The target was a beta/gamma crystallin 'Greek key' domain-containing protein from Aspergillus: MRSSSFLILATALLPSAFARILSEVGTLYSGPNANGYKQWAKIDGRCRRLNPRLAENVGSLYIGEGASCDLFEDTRCEKYVYEVKPTGEDNLFDSGVGYISNSVRCDYFKDVYRVQDF

The starting binder was a nanobody of 122 residues: QVQLVESGGGLVQAGGSLRLSCAASGLTFPIHYAGWFRQAPGKEREFVAAISWDGRTKYADSVKGRFTISRDNSKNTQYLQMNSLKPEDTAVYYCAAFVPTTYKPPDVWQYWGQGTQVTVSS

The site combined acidic target residues (Glu56, Asp70, Glu73, Glu83 and Asp94) with aromatic and aliphatic ones (Tyr80, Val81, Tyr99 and Ile100). The nanobody's CDR1 and CDR2 faced target Glu73 and Glu56, its CDR3 ran beside target Lys79 to Glu83, and its framework covered the target loop around Asp94. Numbering is sequential along each chain and follows no antibody scheme.

All structures and effects on binding were computed, not measured. Each mutant was compared with its parent, the best design up to that point.

Binding after replacing binder Arg56 with Asn and Thr102 with Leu was predicted to be far weaker. Arg56, in CDR2, had formed a salt bridge with target Glu56, while Thr102, in CDR3, had only grazed target Glu78 and Tyr80. The mutant could not be placed reliably on the target. The lost charge was a plausible cause, but the two replacements were not separated.

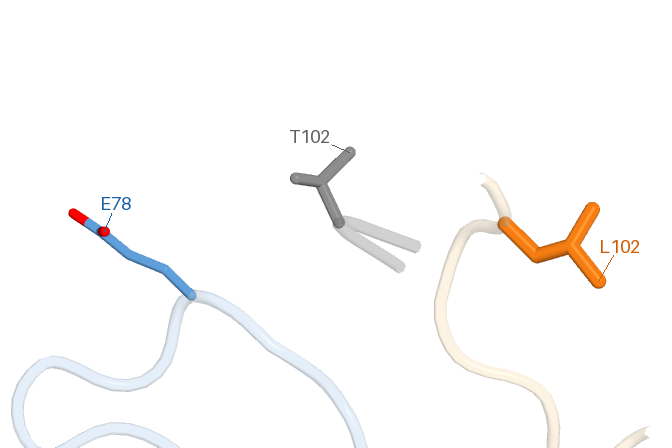
Thr102 to Leu, overlaid on the parent's pose near target Glu78, with the old side chain gray, the new one orange and the target blue. Dashes in these pictures mark polar contacts in a single prediction; the text goes by what most predictions agree on, which may be fewer bonds.

In the computational screen, binder Tyr33 to Ala was predicted to weaken binding greatly. This CDR1 tyrosine had hydrogen-bonded to target Glu56 and rested against target Glu73 and Ile100. No dependable complex emerged, probably because a methyl group could neither fill the ring's space nor donate a hydrogen bond.

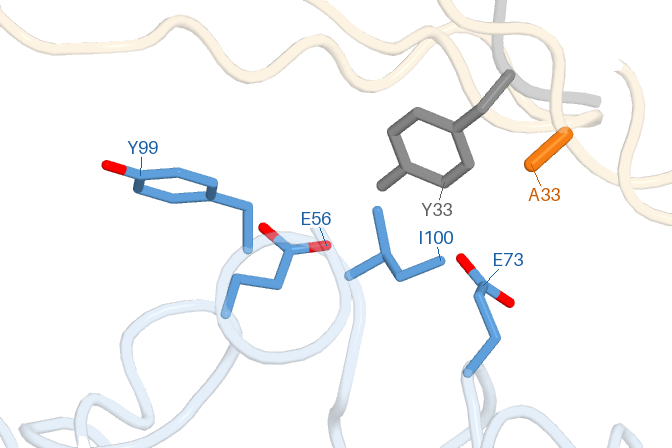
Tyr33 to Ala, with target Glu56, Glu73, Tyr99 and Ile100.

With binder Tyr33 changed to Arg, affinity was expected to fall sharply. A positive charge might seem suited to target Glu56 and Glu73, yet the binding geometry became uncertain. The ring's shape and its contact with target Ile100 may have mattered more than charge.

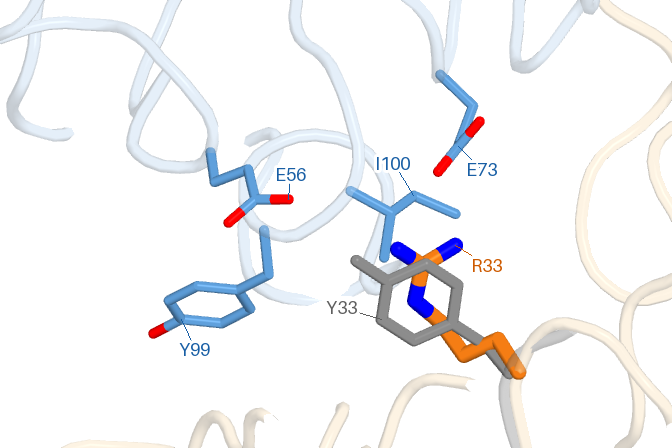
Tyr33 to Arg, overlaid on the parent's pose, with target Glu56, Glu73, Tyr99 and Ile100.

Binder Phe98 to Leu: modelled binding deteriorated badly against the parent. The CDR3 phenylalanine had lain against target Glu73, Val81 and Ile100. Leucine kept the hydrophobicity but perhaps lacked the reach to span them, and no convincing arrangement was found.

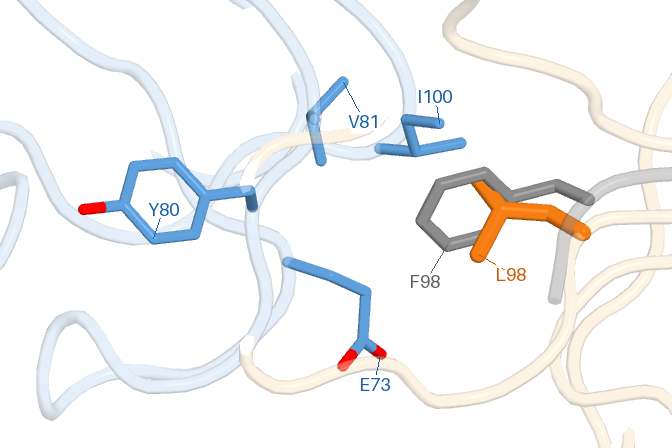
Phe98 to Leu, with target Glu73, Tyr80, Val81 and Ile100.

Binding after binder Lys104 to Tyr was computed to be much weaker. This CDR3 lysine had made salt bridges to target Asp70 and Glu83 while leaning on target Tyr80. A neutral ring cannot balance those carboxylates, which may explain why the mutant had no well-defined position.

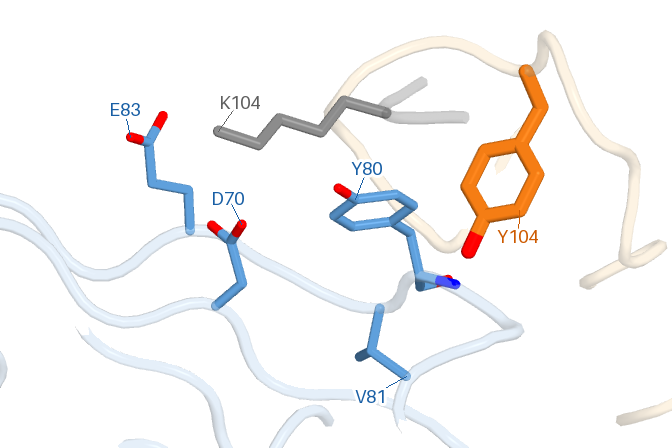
Lys104 to Tyr, overlaid on the parent's pose, with target Asp70, Tyr80, Val81 and Glu83.

Together, binder Phe98 to Leu and Tyr103 to Arg were predicted to weaken binding severely. Tyr103, in CDR3, had only brushed target Tyr80, and the new complex was too uncertain to read. Leu98 alone had already produced a large loss, and the added arginine did not rescue it.

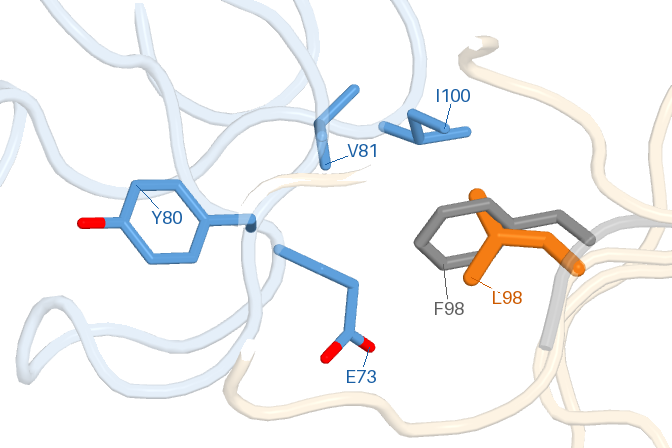
Phe98 to Leu in the double mutant, with target Glu73, Tyr80, Val81 and Ile100.

On changing binder Pro100 to Val, affinity was expected to drop steeply. The proline had sat against target Lys79, and the valine mutant gave no trustworthy placement. Because proline restricts the backbone, it may have shaped CDR3 for the neighbouring main-chain hydrogen bond between binder Thr101 and target Tyr80.

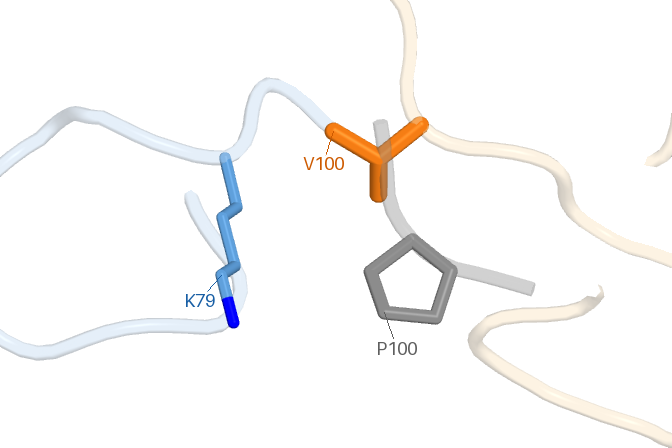
Pro100 to Val, beside target Lys79.

Binder Arg56 to His: predicted binding fell far below the parent's. The arginine had paired with target Glu56, whereas the histidine mutant could not be positioned with confidence. Histidine is shorter and mostly uncharged at neutral pH, so it was probably a poor partner for that carboxylate.

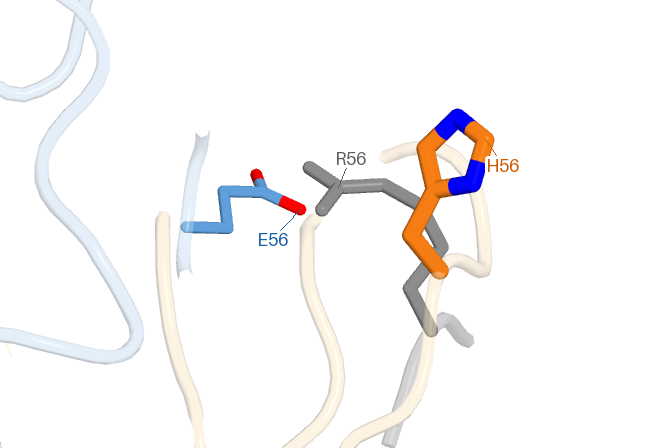
Binder Arg56 to His, beside target Glu56.

Binding after binder Arg56 to Lys and Pro105 to Val was predicted to be stronger, and this mutant became the parent. Lys56 kept the salt bridge to target Glu56 and also lay against that residue, while binder Lys58 gained its own salt bridge to it. In CDR3, Val105 settled against target Tyr80, which the proline had scarcely reached.

Some packing was lost, between binder Phe98 and target Val81, and between binder Val108 and target Tyr82 and Val97. Better charge pairing, better cover of the Tyr80 ring, or both may have outweighed this, but neither replacement was tested alone.

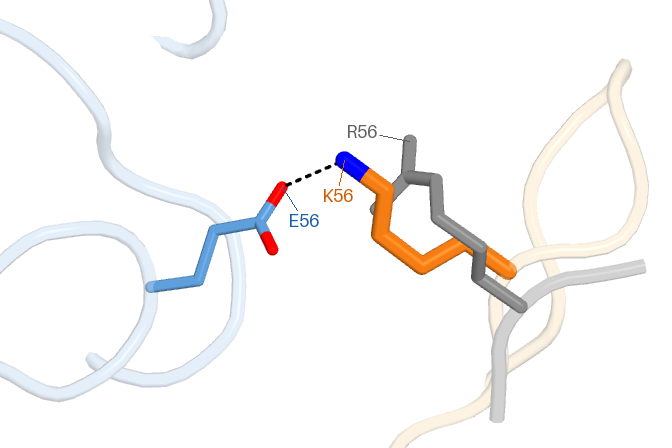
Binder Arg56 to Lys, beside target Glu56.

In the screen, binder Tyr59 to Gly was predicted to weaken binding. This CDR2 position had only marginal contact with target Tyr99 before and after, so the contacts did not explain the result. Glycine may have loosened the local backbone.

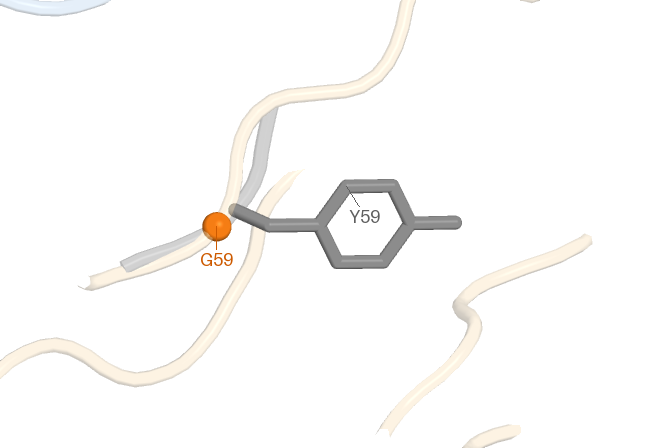
Tyr59 to Gly, with no target residue close enough to be drawn.

With binder Thr101 changed to Leu, affinity was expected to decrease. The main-chain hydrogen bond to target Tyr80 survived, leaving no obvious cause among the contacts. The smaller, beta-branched threonine possibly supported the shape of CDR3 better.

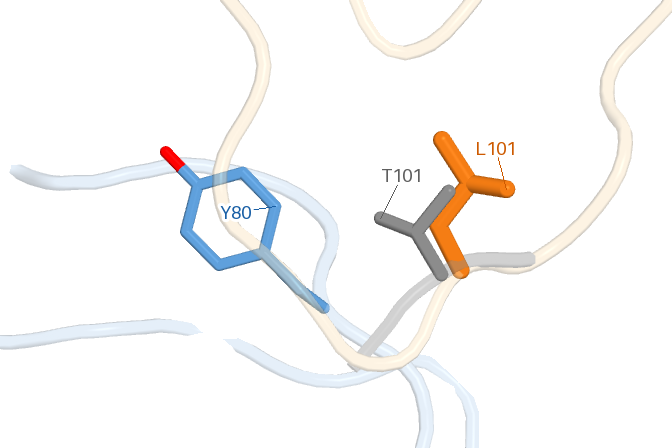
Thr101 to Leu, beside target Tyr80.

Binder Tyr33 to Leu with Lys56 to Arg: computed binding deteriorated greatly. In the parent, Tyr33 had rested on target Glu73 and Ile100, and Lys56 had paired with target Glu56. The mutant had no clear binding mode. Since the starting design had accommodated Arg56, loss of the ring was the likelier cause, though it was not isolated.

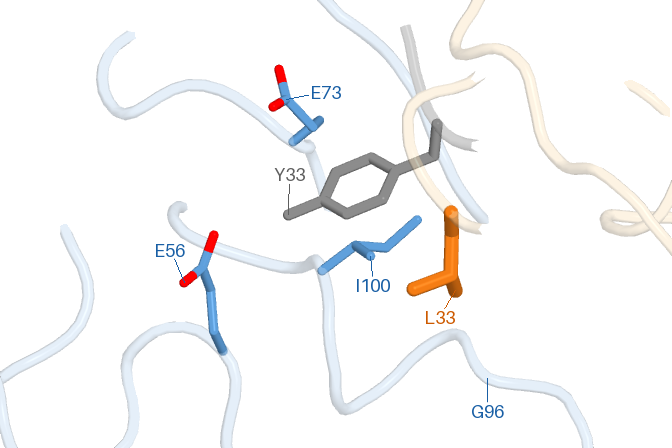
Tyr33 to Leu, with target Glu56, Glu73, Gly96 and Ile100.

Binding after binder Phe98 to Arg was modelled as stronger, and the replacement was carried forward. Arginine kept the contacts with target Glu73 and Ile100, regained target Val81, and added a salt bridge to Glu73 and a hydrogen bond to the backbone of target Tyr80. Nearby, binder Val108 exchanged target Val81 for Tyr82 and Val97. Unlike leucine, arginine apparently had enough length to cover the nonpolar patch, with a charged tip suited to its polar edge.

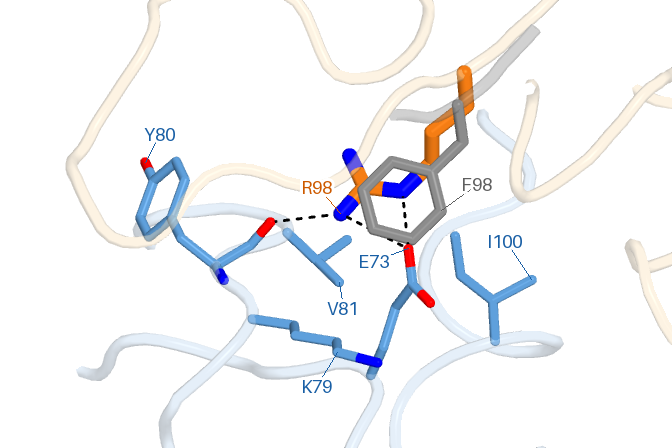
Phe98 to Arg, with target Glu73, Lys79, Tyr80, Val81 and Ile100.

Tried again on this parent, binder Tyr33 to Arg was predicted to weaken binding drastically. The ring that had met target Glu73 and Ile100 was gone, and no reliable complex was obtained. Binder positions 33 and 98 shared these neighbours yet responded oppositely to arginine, suggesting that a charge helped only where the geometry suited it.

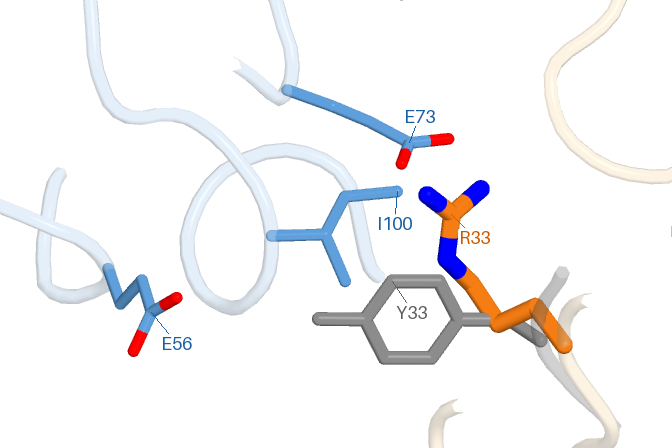
Tyr33 to Arg, overlaid on the parent's pose, with target Glu56, Glu73 and Ile100.

On changing binder His32 to Trp, affinity was expected to decline sharply. The CDR1 histidine had lain against target Glu73 and hydrogen-bonded to it, whereas tryptophan made no consistent target contact. Binder Glu44 also came close to the like-charged target Asp94. The bulky indole may have fitted poorly and shifted the nanobody.

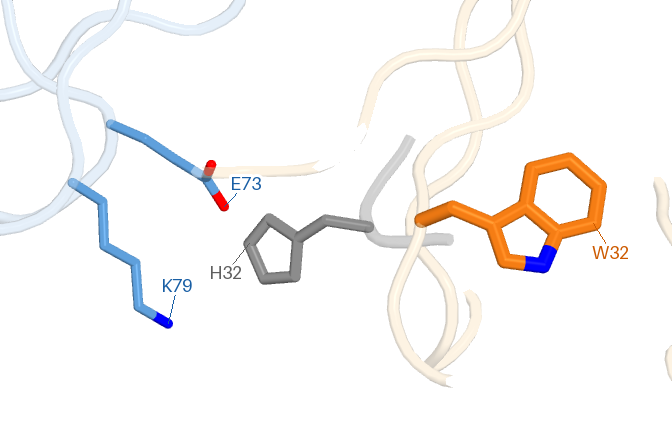
His32 to Trp, with target Glu73 and Lys79.

Binder Val108 to Ala: predicted binding improved, and the mutant became the parent. The CDR3 valine had touched target Tyr82 and Val97, while alanine sat against target Val81 instead. Binder His32 also gained contact with target Lys79. The smaller side chain perhaps let the two surfaces settle closer together.

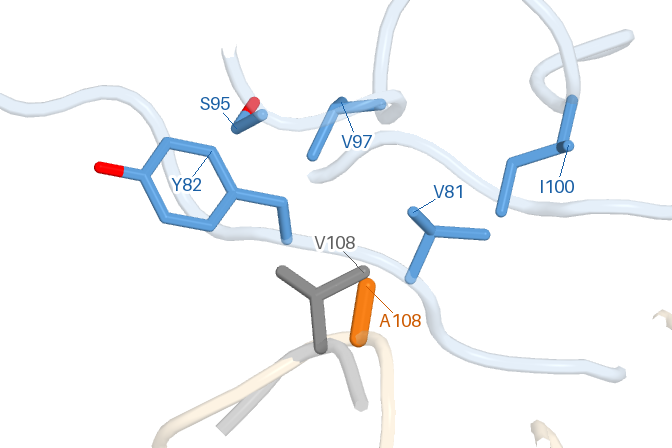
Val108 to Ala, with target Val81, Tyr82, Ser95, Val97 and Ile100.

Binding after binder Tyr33 to Asn and Ala108 to Ile was predicted to be far weaker, and the nanobody's placement became doubtful. Asparagine removed the ring beside target Glu73 and Ile100, while isoleucine added bulk where alanine had met target Val81. Either could have contributed, although every earlier replacement of Tyr33 had also fared badly.

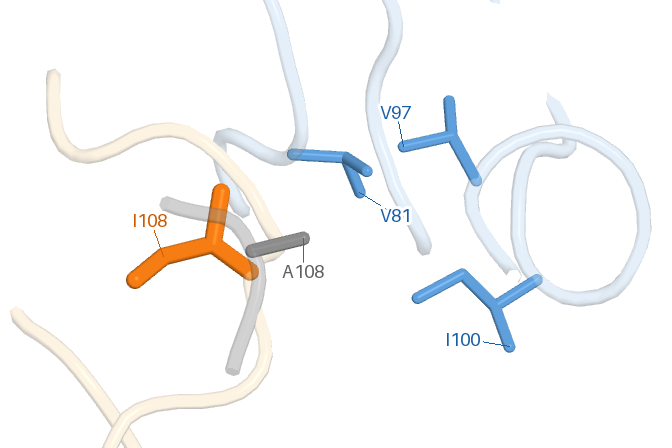
Ala108 to Ile, overlaid on the parent's pose, with target Val81, Val97 and Ile100.

The best design carried Arg56 to Lys, Phe98 to Arg, Pro105 to Val and Val108 to Ala. It was predicted to bind far better than the start, with a confidently modelled interface.

Its sequence was: QVQLVESGGGLVQAGGSLRLSCAASGLTFPIHYAGWFRQAPGKEREFVAAISWDGKTKYADSVKGRFTISRDNSKNTQYLQMNSLKPEDTAVYYCAARVPTTYKVPDAWQYWGQGTQVTVSS

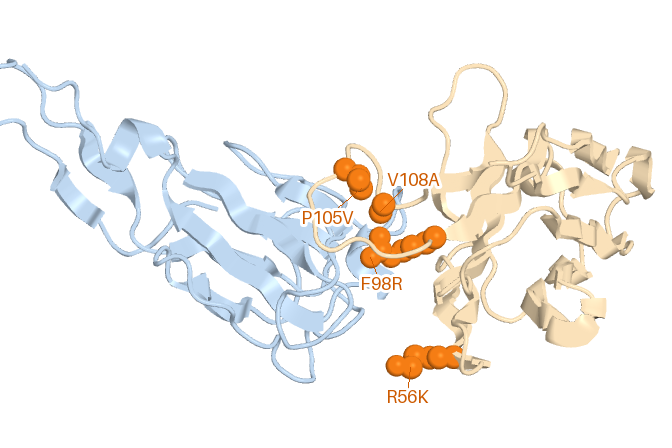
The whole final complex, with the target pale blue, the binder pale orange and the side chains that differ from the start as orange spheres.

Overall, the predictions favored long, positive binder side chains facing the target's carboxylates: Lys56 and Lys58 at target Glu56, Arg98 at target Glu73, and Lys104 at target Asp70 and Glu83. They also favored keeping the binder's Tyr33 ring against target Glu73 and Ile100, and its compact, hydrogen-bonding His32 beside Glu73.

Along target Lys79 to Val81, the preferred CDR3 had a rigid Pro100, Thr101 at the backbone hydrogen bond, a small Ala108 and a nonpolar Val105, the last introduced only alongside Lys56. Binder Phe37, Phe47 and Trp109 engaged the target loop from Asp94 to Gly96, and binder Glu46 remained near the like-charged Asp94, but none of these was varied.

In the binder, the predictions argued against replacing Tyr33 with a nonaromatic residue, removing the charge at 56 or 104, shortening 98 to leucine, enlarging 32 to tryptophan, and giving up Tyr59, Pro100 or Thr101. Even on this acidic site, added positive charge was favored only where the side chain also preserved the packing.